# Designing a minibinder against an antibiotic biosynthesis monooxygenase

The target is an antibiotic biosynthesis monooxygenase from an Alphaproteobacteria bacterium.

Target sequence: MAQVAVLAQVDIDPAQKEAFHARVQKHAADSFANEEGCLLFQVNVDQENPNRYVMYEIYRDQAAIEVHMNSDHMAAWRAASADWVKDRELTMMNVVNEV

Starting binder sequence: SLAEEFNRRYSAAAMEVARALTGDPRDEEAARRRFGEISAQALREGRDWSIVVNQMGQHLRGVGIRAGKMEEYIELANELKRFLRSLSAELDAR

Computed backbone of the complex, before any changes:
Amino acid sequence: MAQVAVLAQVDIDPAQKEAFHARVQKHAADSFANEEGCLLFQVNVDQENPNRYVMYEIYRDQAAIEVHMNSDHMAAWRAASADWVKDRELTMMNVVNEV
Amino acid sequence: SLAEEFNRRYSAAAMEVARALTGDPRDEEAARRRFGEISAQALREGRDWSIVVNQMGQHLRGVGIRAGKMEEYIELANELKRFLRSLSAELDAR
């Protein structure tokens, strides 16, 4: 069963950086803690653009991503962050060097 | 406090996972130090339990990678998540 990775690239409203910075870390922690199929959820900020966040996520399989997308903590995340995000791009990937 | 008890019991469980994954005393010592740092910071700052769990989980993943035991890491990490649910329920009932 091939693991699936997600790269989520997000440009935020600079005025909301402090709020986003704290809340996205909670979302990452909630996802990892509450989903057996979430194997990694890493939050990163671009070294050259402090208002661009990059999340790198690894899931056991595609079904685990559906669990993530339908979770209560995902719904809470969408509601909390709705006005902070200016642009979002999601890239779905197959993991080729599963460790 | 409940936070102190959570951090103590969860850290002990996470430490058992680290020991199961590695035979290298340097990895074991590094895990002990890191989990202590995570717990101390969480208590000072009032961090949510999910942040503690995520930080310790990230360290354990690294131990699994270094030991070449990623299948075992995944299974043990999921057992630890189930332990978390049991521990949380116990502490919430008090």
């Amino acid at each position: 069963m091939a693991q699936v990775a997600v790269l989520a690239q997000v440009d935020i409203d600079p005025a909301q950086k402090e709020a986003f910075h704290a809340r996205v870390q909670k979302h990452a922690a909630d996802s990892f803690a509450n989903e057996e199929g979430c194997l990694l959820f890493q939050v990163n900020v671009d070294q050259e653009n402090p208002n661009r966040y990059v999340m790198y996520e690894i899931y056991r399989d595609q079904a685990a991503i559906e669990v993530h997308m339908n979770s209560d903590h995902m719904a809470a995340w969408r509601a909390a962050s709705a006005d902070w995000v200016k642009d979002r791009e999601l890239t779905m990937m197959n993991v080729v060097n599963e460790v | 406090s409940l936070a102190e008890e959570f951090n103590r019991r969860y850290s002990a469980a996470a430490m058992e996972v680290a020991r199961a994954l590695t035979g290298d005393p340097r990895d074991e010592e590094a895990a002990r130090r890191r989990f202590g740092e995570i717990s101390a910071q969480a208590l000072r700052e009032g961090r949510d339990w999910s942040i503690v769990v995520n930080q310790m989980g990230q360290h354990l993943r690294g131990v699994g990678i270094r030991a070449g035991k990623m299948e075992e890491y995944i299974e043990l990490a999921n057992e630890l998540k189930r332990f978390l649910r049991s521990l949380s329920a116990e502490l919430d009932a008090r």

Every structure and every outcome described here was computed, and none was measured in a laboratory.

## Binder helices 3 and 4 against the target surface

The first design carried Q58Y, Y73M and I74F. In the starting binder, Gln58 on helix 3 made slight contact with the target's Phe41 and Gln42. On helix 4, Tyr73 brushed the target's Phe32 and Leu39, while Ile74 packed firmly against Leu39. Were the binder to take on these three mutations, the predicted result would be a plain loss of binding, so the starting design remained the best design so far. The model did not settle on a reliable placement for the new side chains. One possible reason is size: the larger Phe74 may not have fitted where Ile74 had sat against Leu39.

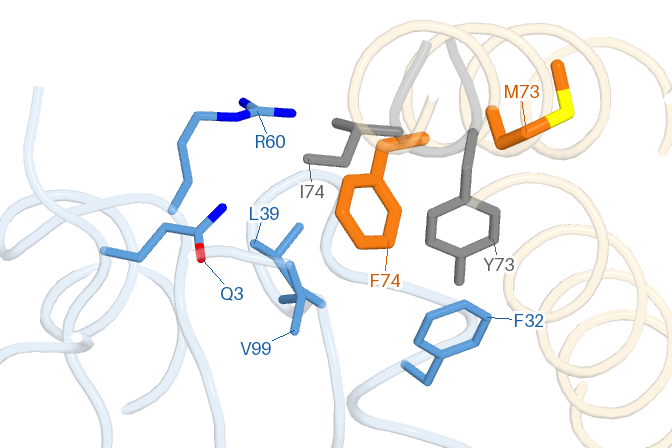
Close-up of I74F and Y73M near the target's Phe32, Leu39 and Val99, with the old side chains in gray, the new ones in orange and the target's residues in blue. Only one of the repeated predictions is pictured each time, with dashes for its possible hydrogen bonds; some don't hold up in repeat predictions, and the text doesn't count them.

The next design combined N78Y, K81E and R82N, all on the binder's helix 4. Asn78 packed on the target's Glu36 and hydrogen-bonded to its backbone. Lys81 packed on Phe32, and its side chain hydrogen-bonded to the backbone of Phe32, Glu35 and Cys38. Arg82 formed a salt bridge with Glu36. Together the mutations appeared to impair binding to the target, plainly so by prediction, and the starting design was kept. No dependable pose emerged for the variant. Charge offers a likely reason, since K81E placed a negative side chain beside the target's Glu35 and Glu36 while R82N removed a positive one.

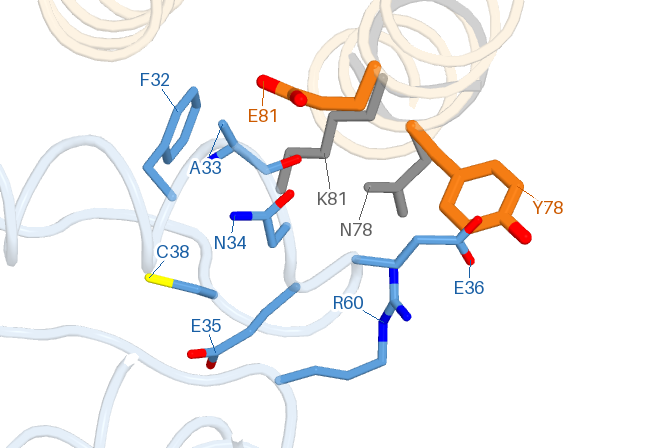
Close-up of K81E and N78Y, laid onto the earlier design's pose, near the target's Phe32, Glu35, Glu36 and Cys38.

W49I, S50F and R61I came together on helix 3. Trp49 had no steady contact with the target. Ser50 packed on the target's Ala29 and hydrogen-bonded to Asp30, and Arg61 packed on Leu40. Provided these mutations were present, the binder's predicted hold on the target loosened plainly, and the starting design still stood as the best. The new contacts could not be placed with confidence. S50F probably contributed, because a phenylalanine side chain cannot hydrogen-bond to Asp30 as serine did.

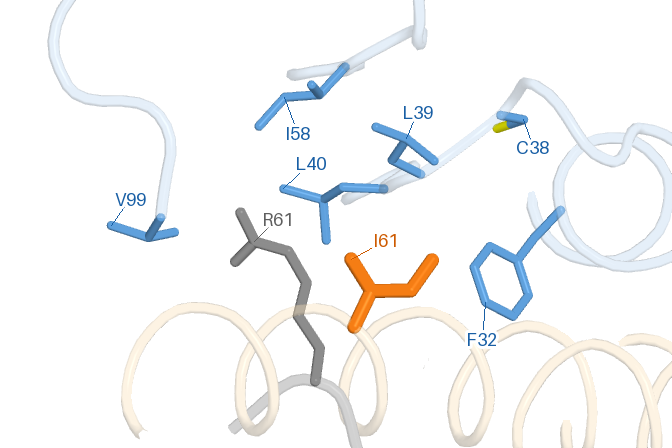
Close-up of R61I, laid onto the earlier design's pose, near the target's Leu39, Leu40, Ile58 and Val99.

## Around Phe32 and the Leu39–Leu40 strand

The following design paired N54I on helix 3 with L84A on helix 4. Asn54 packed on the target's Ala29, and Leu84 made only slight contact with Ala33. Were the binder to take on both mutations, the predicted result would be a large improvement in binding, so N54I and L84A were carried forward in a new best design so far. Ile54 packed on Ala28, Ala29 and Phe32, whereas Ala84 had no steady contact. Nearby, the binder's Ile51 now packed on Ala29 and Val53 on Phe32. The likely reason is that an apolar side chain suits this apolar patch better than asparagine, although L84A was not tested separately.

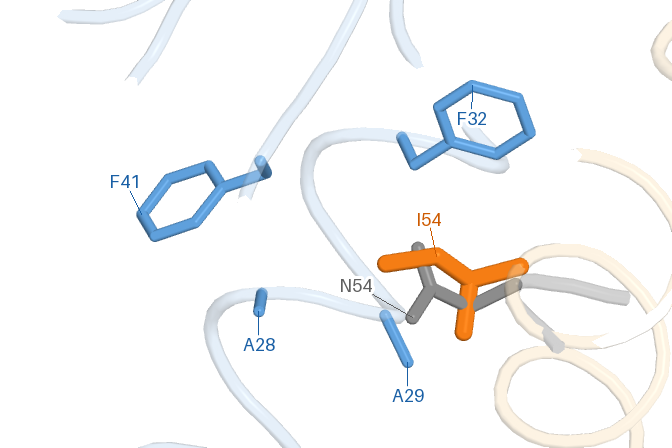
Close-up of N54I near the target's Ala28, Ala29, Phe32 and Phe41.

R61V and Y73T were then added to that design. Arg61 packed on the target's Leu40, and Tyr73 lightly touched Phe32 and Leu39. The pair appeared to impair binding to the target, by a large predicted margin, and neither mutation was kept. Val61 was left with only slight contact with Leu39, and Thr73 had no steady contact at all. Both replacements are smaller than the residues they displaced, which probably explains the lost reach.

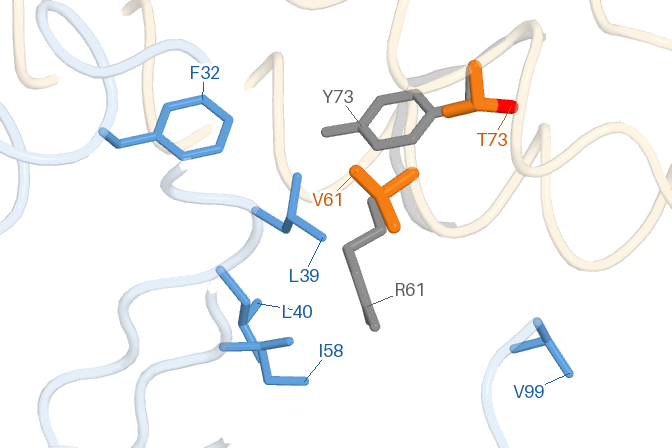
Close-up of R61V and Y73T near the target's Phe32, Leu39, Leu40 and Val99.

Another design brought in V53I, I65T and N78R. Val53 packed on the target's Phe32 and Ala33, and Ile65 on Val99. Asn78 still packed on Glu36 and hydrogen-bonded to its backbone. Provided all three mutations were present, the predicted hold on the target loosened greatly, and the best design so far was unchanged. The model gave no trustworthy arrangement for the replacements. I65T may have mattered, since it put a polar side chain where an apolar one had met Val99, but the three effects cannot be separated.

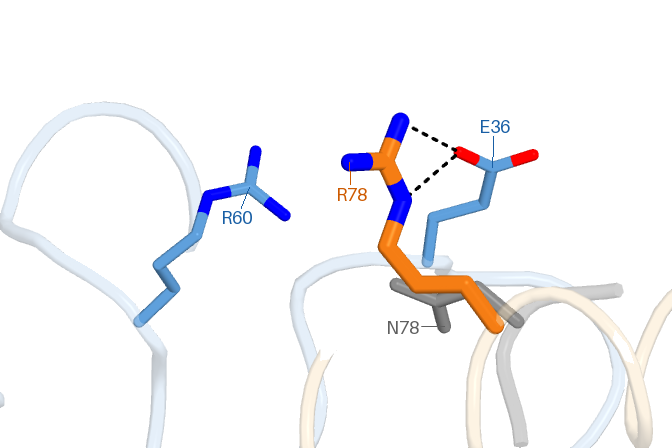
Close-up of N78R near the target's Glu36 and Arg60.

## The Glu36 loop and its neighbours

The next design tested N78V with R85Q on helix 4. Asn78 kept its packing and backbone hydrogen bond at the target's Glu36. Arg85 packed on Asn34, hydrogen-bonded to the backbone of Ala33 and formed a salt bridge with Glu36. Were the binder to take on this pair, the predicted result would be a large loss of binding, and both mutations were dropped. Val78 still packed on Glu36 but no longer hydrogen-bonded to it, while Gln85 kept only the hydrogen bond to Ala33. The probable reason is lost polar and charged contact: valine's side chain cannot hydrogen-bond, and neutral glutamine cannot form a salt bridge.

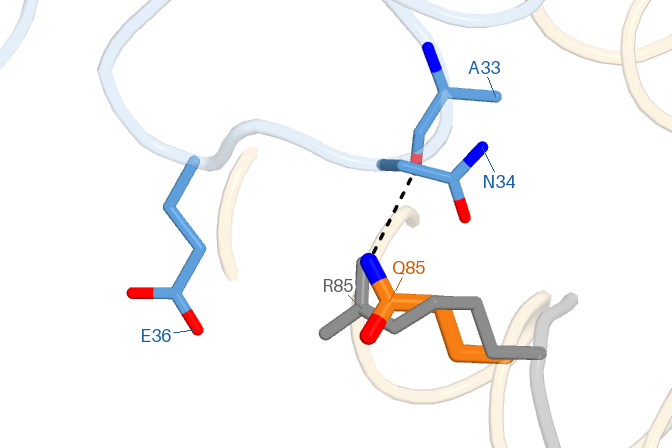
Close-up of R85Q near the target's Ala33, Asn34 and Glu36.

I54V, G57K and R82M were tried together. Ile54 packed on the target's Ala28, Ala29 and Phe32, Gly57 came just within touch of Phe32, and Arg82 held its salt bridge with Glu36. These mutations appeared to impair binding to the target, with a large predicted effect, and the best design so far kept its original residues. The new side chains had no well-defined pose. R82M is a plausible contributor because methionine carries no charge to pair with Glu36.

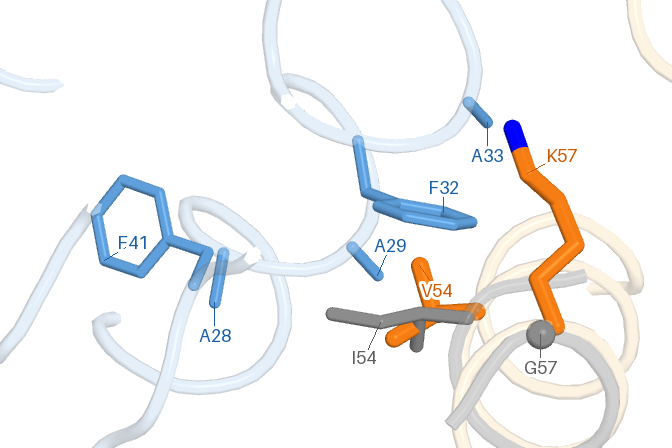
Close-up of I54V and G57K, laid onto the earlier design's pose, near the target's Ala28, Ala29 and Phe32.

A further design carried Q58L and R61H on helix 3. Gln58 touched the target's Phe41 only slightly, and Arg61 packed on Leu40. Provided both mutations were present, the binder's modelled hold on the target loosened greatly, so neither was carried forward. Where the new residues would sit remained uncertain, and the contacts alone do not explain so large a change. Histidine's shorter side chain may have been less able to cover Leu40.

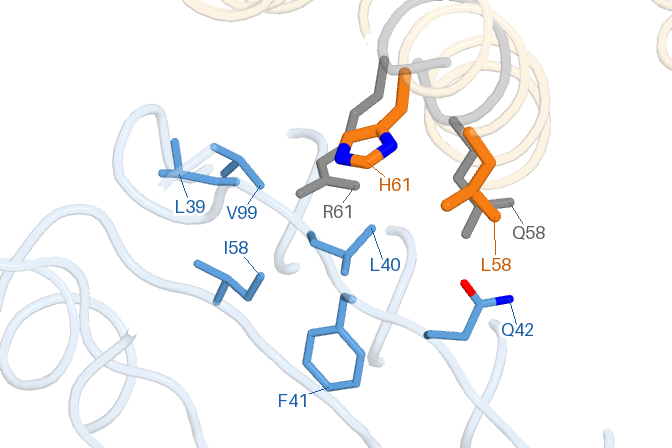
Close-up of R61H and Q58L near the target's Leu39, Leu40, Phe41 and Val99.

## Position 77 and the Phe32 contact

M15L, E28Y and A77V were spread over the binder's helices 1, 2 and 4. None of the original residues had a steady contact with the target. Were the binder to take on this set, the predicted result would be a plain improvement in binding, and all three mutations joined the best design so far. Leu15 and Tyr28 remained clear of the target, but Val77 packed on Phe32. That new apolar contact is the likeliest visible reason, though the other two mutations could have contributed in ways the contacts do not show.

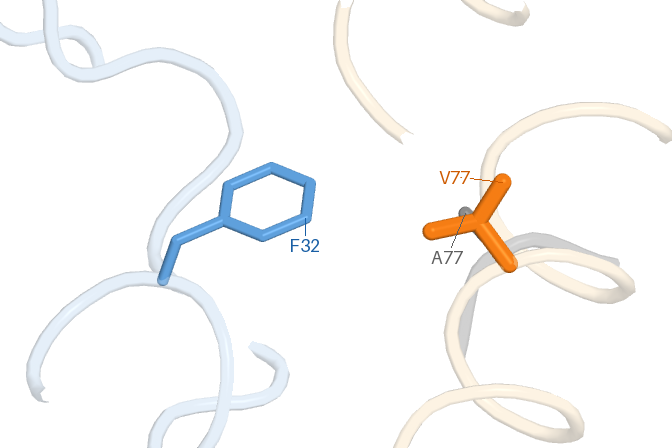
Close-up of A77V near the target's Phe32.

The next design placed S50D, R61F and I74R in this improved binder. Ser50 packed on the target's Ala29 and hydrogen-bonded to Asp30. Arg61 made light contact with Leu39, Leu40, Ile58 and Val99, and Ile74 packed on Leu39. The combination appeared to impair binding to the target, by a large predicted margin, and was set aside. Its binding pose was unclear. S50D probably introduced repulsion, since it set one negative side chain beside another at Asp30.

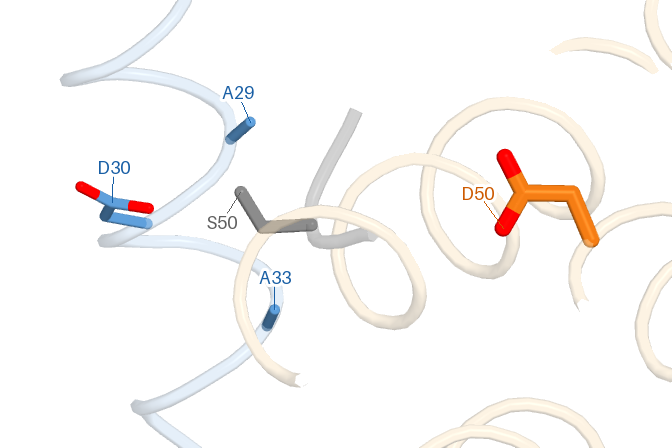
Close-up of S50D, laid onto the earlier design's pose, near the target's Ala29, Asp30 and Ala33.

V77L and N78D altered neighbouring positions on helix 4. Val77 packed on the target's Phe32, while Asn78 packed on Glu36 and hydrogen-bonded to its backbone. Provided both mutations were present, the predicted hold on the target loosened greatly, and Val77 and Asn78 were retained. Leu77 still packed on Phe32, and Asp78 gained a salt bridge with the target's Arg60. Gln58 also came to pack on Phe32. In exchange, Lys81 lost its packing on Ala33, and Arg85 lost both its packing on Asn34 and its salt bridge with Glu36. A negative Asp78 near Glu36 may have disturbed this region, at a cost the Arg60 contact did not repay.

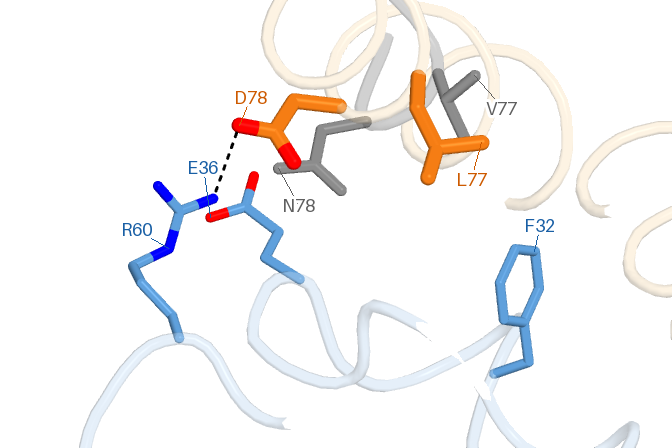
Close-up of N78D and V77L near the target's Phe32, Glu36 and Arg60.

## From the Leu40 strand to the binder's helix 1

R61S, Y73W and R82H were introduced together. Arg61 lightly touched the target's Leu39, Leu40, Ile58 and Val99, and Tyr73 touched Phe32 and Leu39 just as lightly. Arg82 packed on Glu36 and formed a salt bridge with it. Were the binder to take on these mutations, the predicted result would be a large loss of binding, and the best design so far was left alone. No firm pose was found. R61S may have played a part, as serine is far too small to cover the surface arginine had spanned.

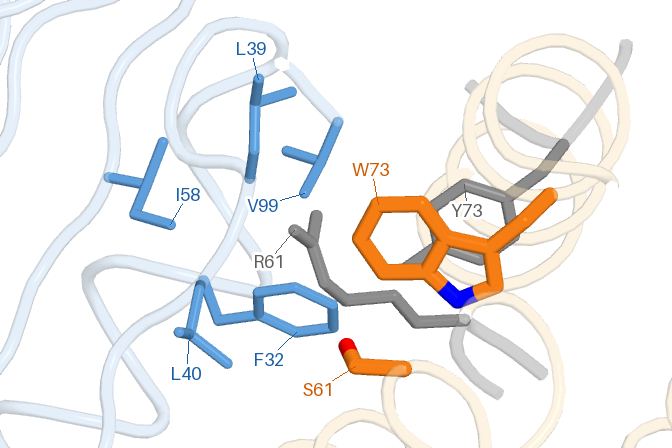
Close-up of R61S and Y73W near the target's Phe32, Leu39, Leu40 and Val99.

Another design combined I54F, M70L and N78R. Ile54 packed on the target's Ala28, Ala29 and Phe32, and Met70 on Val99. Asn78 packed on Glu36 and hydrogen-bonded to its backbone. The three mutations appeared to impair binding to the target, again with a large predicted effect, and none was kept. Phe54 held Ala29 and Phe32 but lost Ala28, and Leu70 still packed on Val99. Arg78 packed on Glu36 yet lay close to the target's Arg60. Elsewhere, Gln58 lost Leu40, Ile65 lost Val99 and Lys81 lost Ala33. Repulsion between Arg78 and Arg60 is one likely cost.

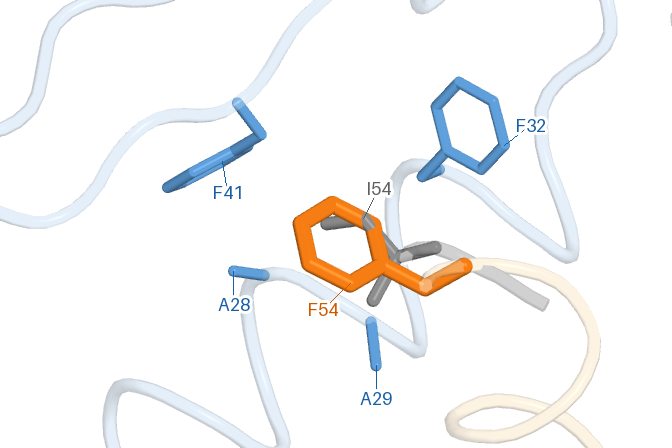
Close-up of I54F near the target's Ala28, Ala29, Phe32 and Phe41.

N7L and Y10L on helix 1 were tested with E71R on helix 4. All three original residues lacked steady contact with the target. Provided these mutations were present, the binder's predicted hold on the target tightened plainly, and all three were carried forward. The new residues did not reach the target either. Trp49 gained packing on Asn34, while Gln58 lost its packing on Leu40. These small shifts do not clearly explain the gain, which may have come through the binder's own fold.

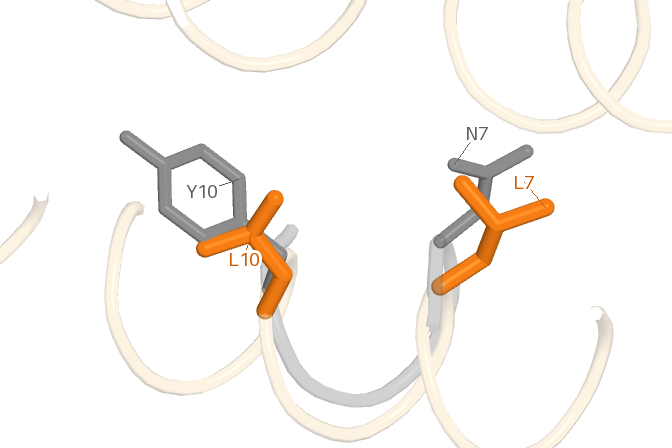
Close-up of N7L and Y10L, with no target residue close enough to be drawn.

## The Lys26–Asp30 edge and the Phe41 side

The next design carried D48F and I74E. Asp48, in the loop before helix 3, formed a salt bridge with the target's Lys26, and Ile74 packed on Leu39. Were the binder to take on both mutations, the predicted result would be a large loss of binding, and the best design so far kept Asp48 and Ile74. The model could not fix the new side chains in place. The chemistry at both sites was probably reversed: D48F removed the charge facing Lys26, and I74E put a charge against apolar Leu39.

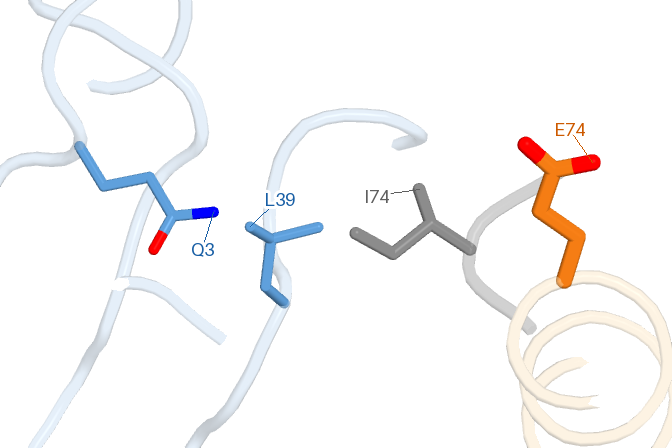
Close-up of I74E near the target's Gln3 and Leu39.

S50E, G57P and Q58H were then combined on helix 3. Ser50 packed on the target's Ala29 and hydrogen-bonded to Asp30, while Gly57 and Gln58 made slight contact with Phe32 and Phe41 respectively. The set appeared to impair binding to the target, by a large predicted margin, and was not adopted. The new contacts were left unresolved. G57P may have harmed the helix itself, as proline generally fits poorly within one.

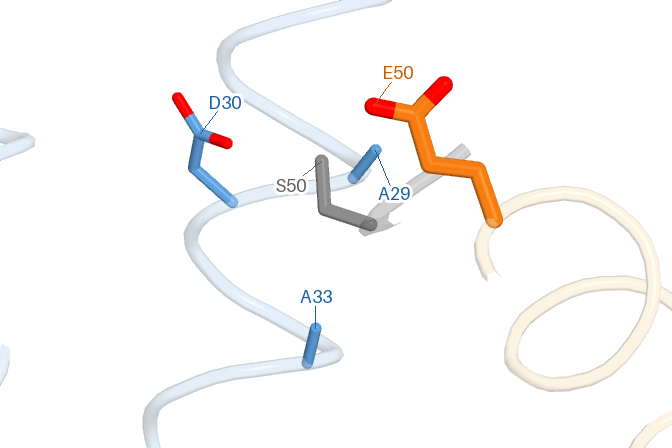
Close-up of S50E near the target's Ala29, Asp30 and Ala33.

A design with Q58F and V77G changed helices 3 and 4 together. Gln58 just touched the target's Phe41, and Val77 packed on Phe32. Provided both mutations were present, the predicted hold on the target loosened greatly, so Gln58 and Val77 stayed. The variant's pose was not dependable. V77G is a likely contributor, since glycine has no side chain with which to pack on Phe32.

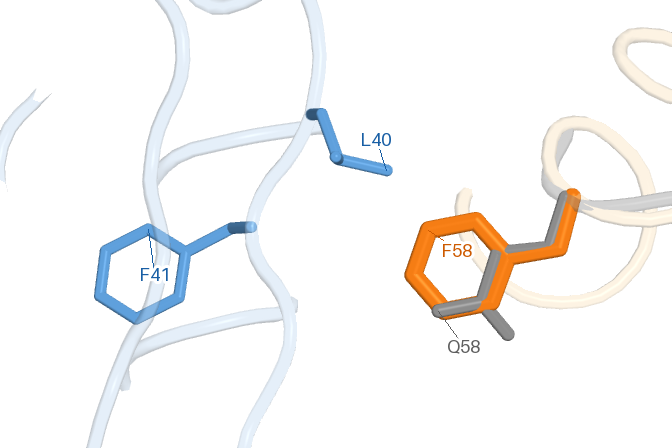
Close-up of Q58F, laid onto the earlier design's pose, near the target's Leu40 and Phe41.

## The finished binder

The overall best was the design that carried N54I, L84A, M15L, E28Y, A77V, N7L, Y10L and E71R. Its predicted binding was far better than that of the starting design.

Final binder sequence: SLAEEFLRRLSAAALEVARALTGDPRDYEAARRRFGEISAQALREGRDWSIVVIQMGQHLRGVGIRAGKMREYIELVNELKRFARSLSAELDAR

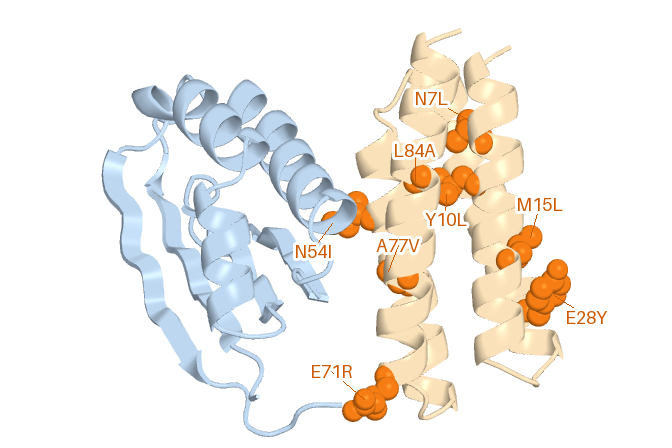
The whole final complex, with the target in pale blue, the binder in pale orange and the side chains that differ from the start shown as orange spheres.

## What this target wants from a binder

The predictions favored an apolar core around the target's Phe32. Position 54 did best with isoleucine, which reached Ala28, Ala29 and Phe32, while valine and phenylalanine appeared only in weaker combinations. Position 77 favored valine over alanine, again in company. Leucine and glycine there both came with losses. Val53 completed this patch. Ile74 against Leu39 and Met70 against Val99 also called for apolar side chains. At position 74, phenylalanine, arginine and glutamate all accompanied losses.

Around this core, polar and charged residues needed to match their partners. Asp48 suited Lys26. Small, polar Ser50 suited Ala29 and Asp30, where phenylalanine, aspartate and glutamate all came with weaker predictions. Asn78 and Arg82 suited Glu36, and Lys81 suited the backbone of Phe32, Glu35 and Cys38. Arg61 was best left covering Leu40, since none of its five replacements belonged to an improved design.

The predictions advise against negative charge beside Asp30 or Glu36, positive charge near Arg60, and charged side chains against Leu39. Most of these warnings come from mutations made together, so they mark risks rather than isolated effects. Positions away from the target also deserve attention: the helix 1 mutations and E71R came with a predicted gain that the contacts could not explain.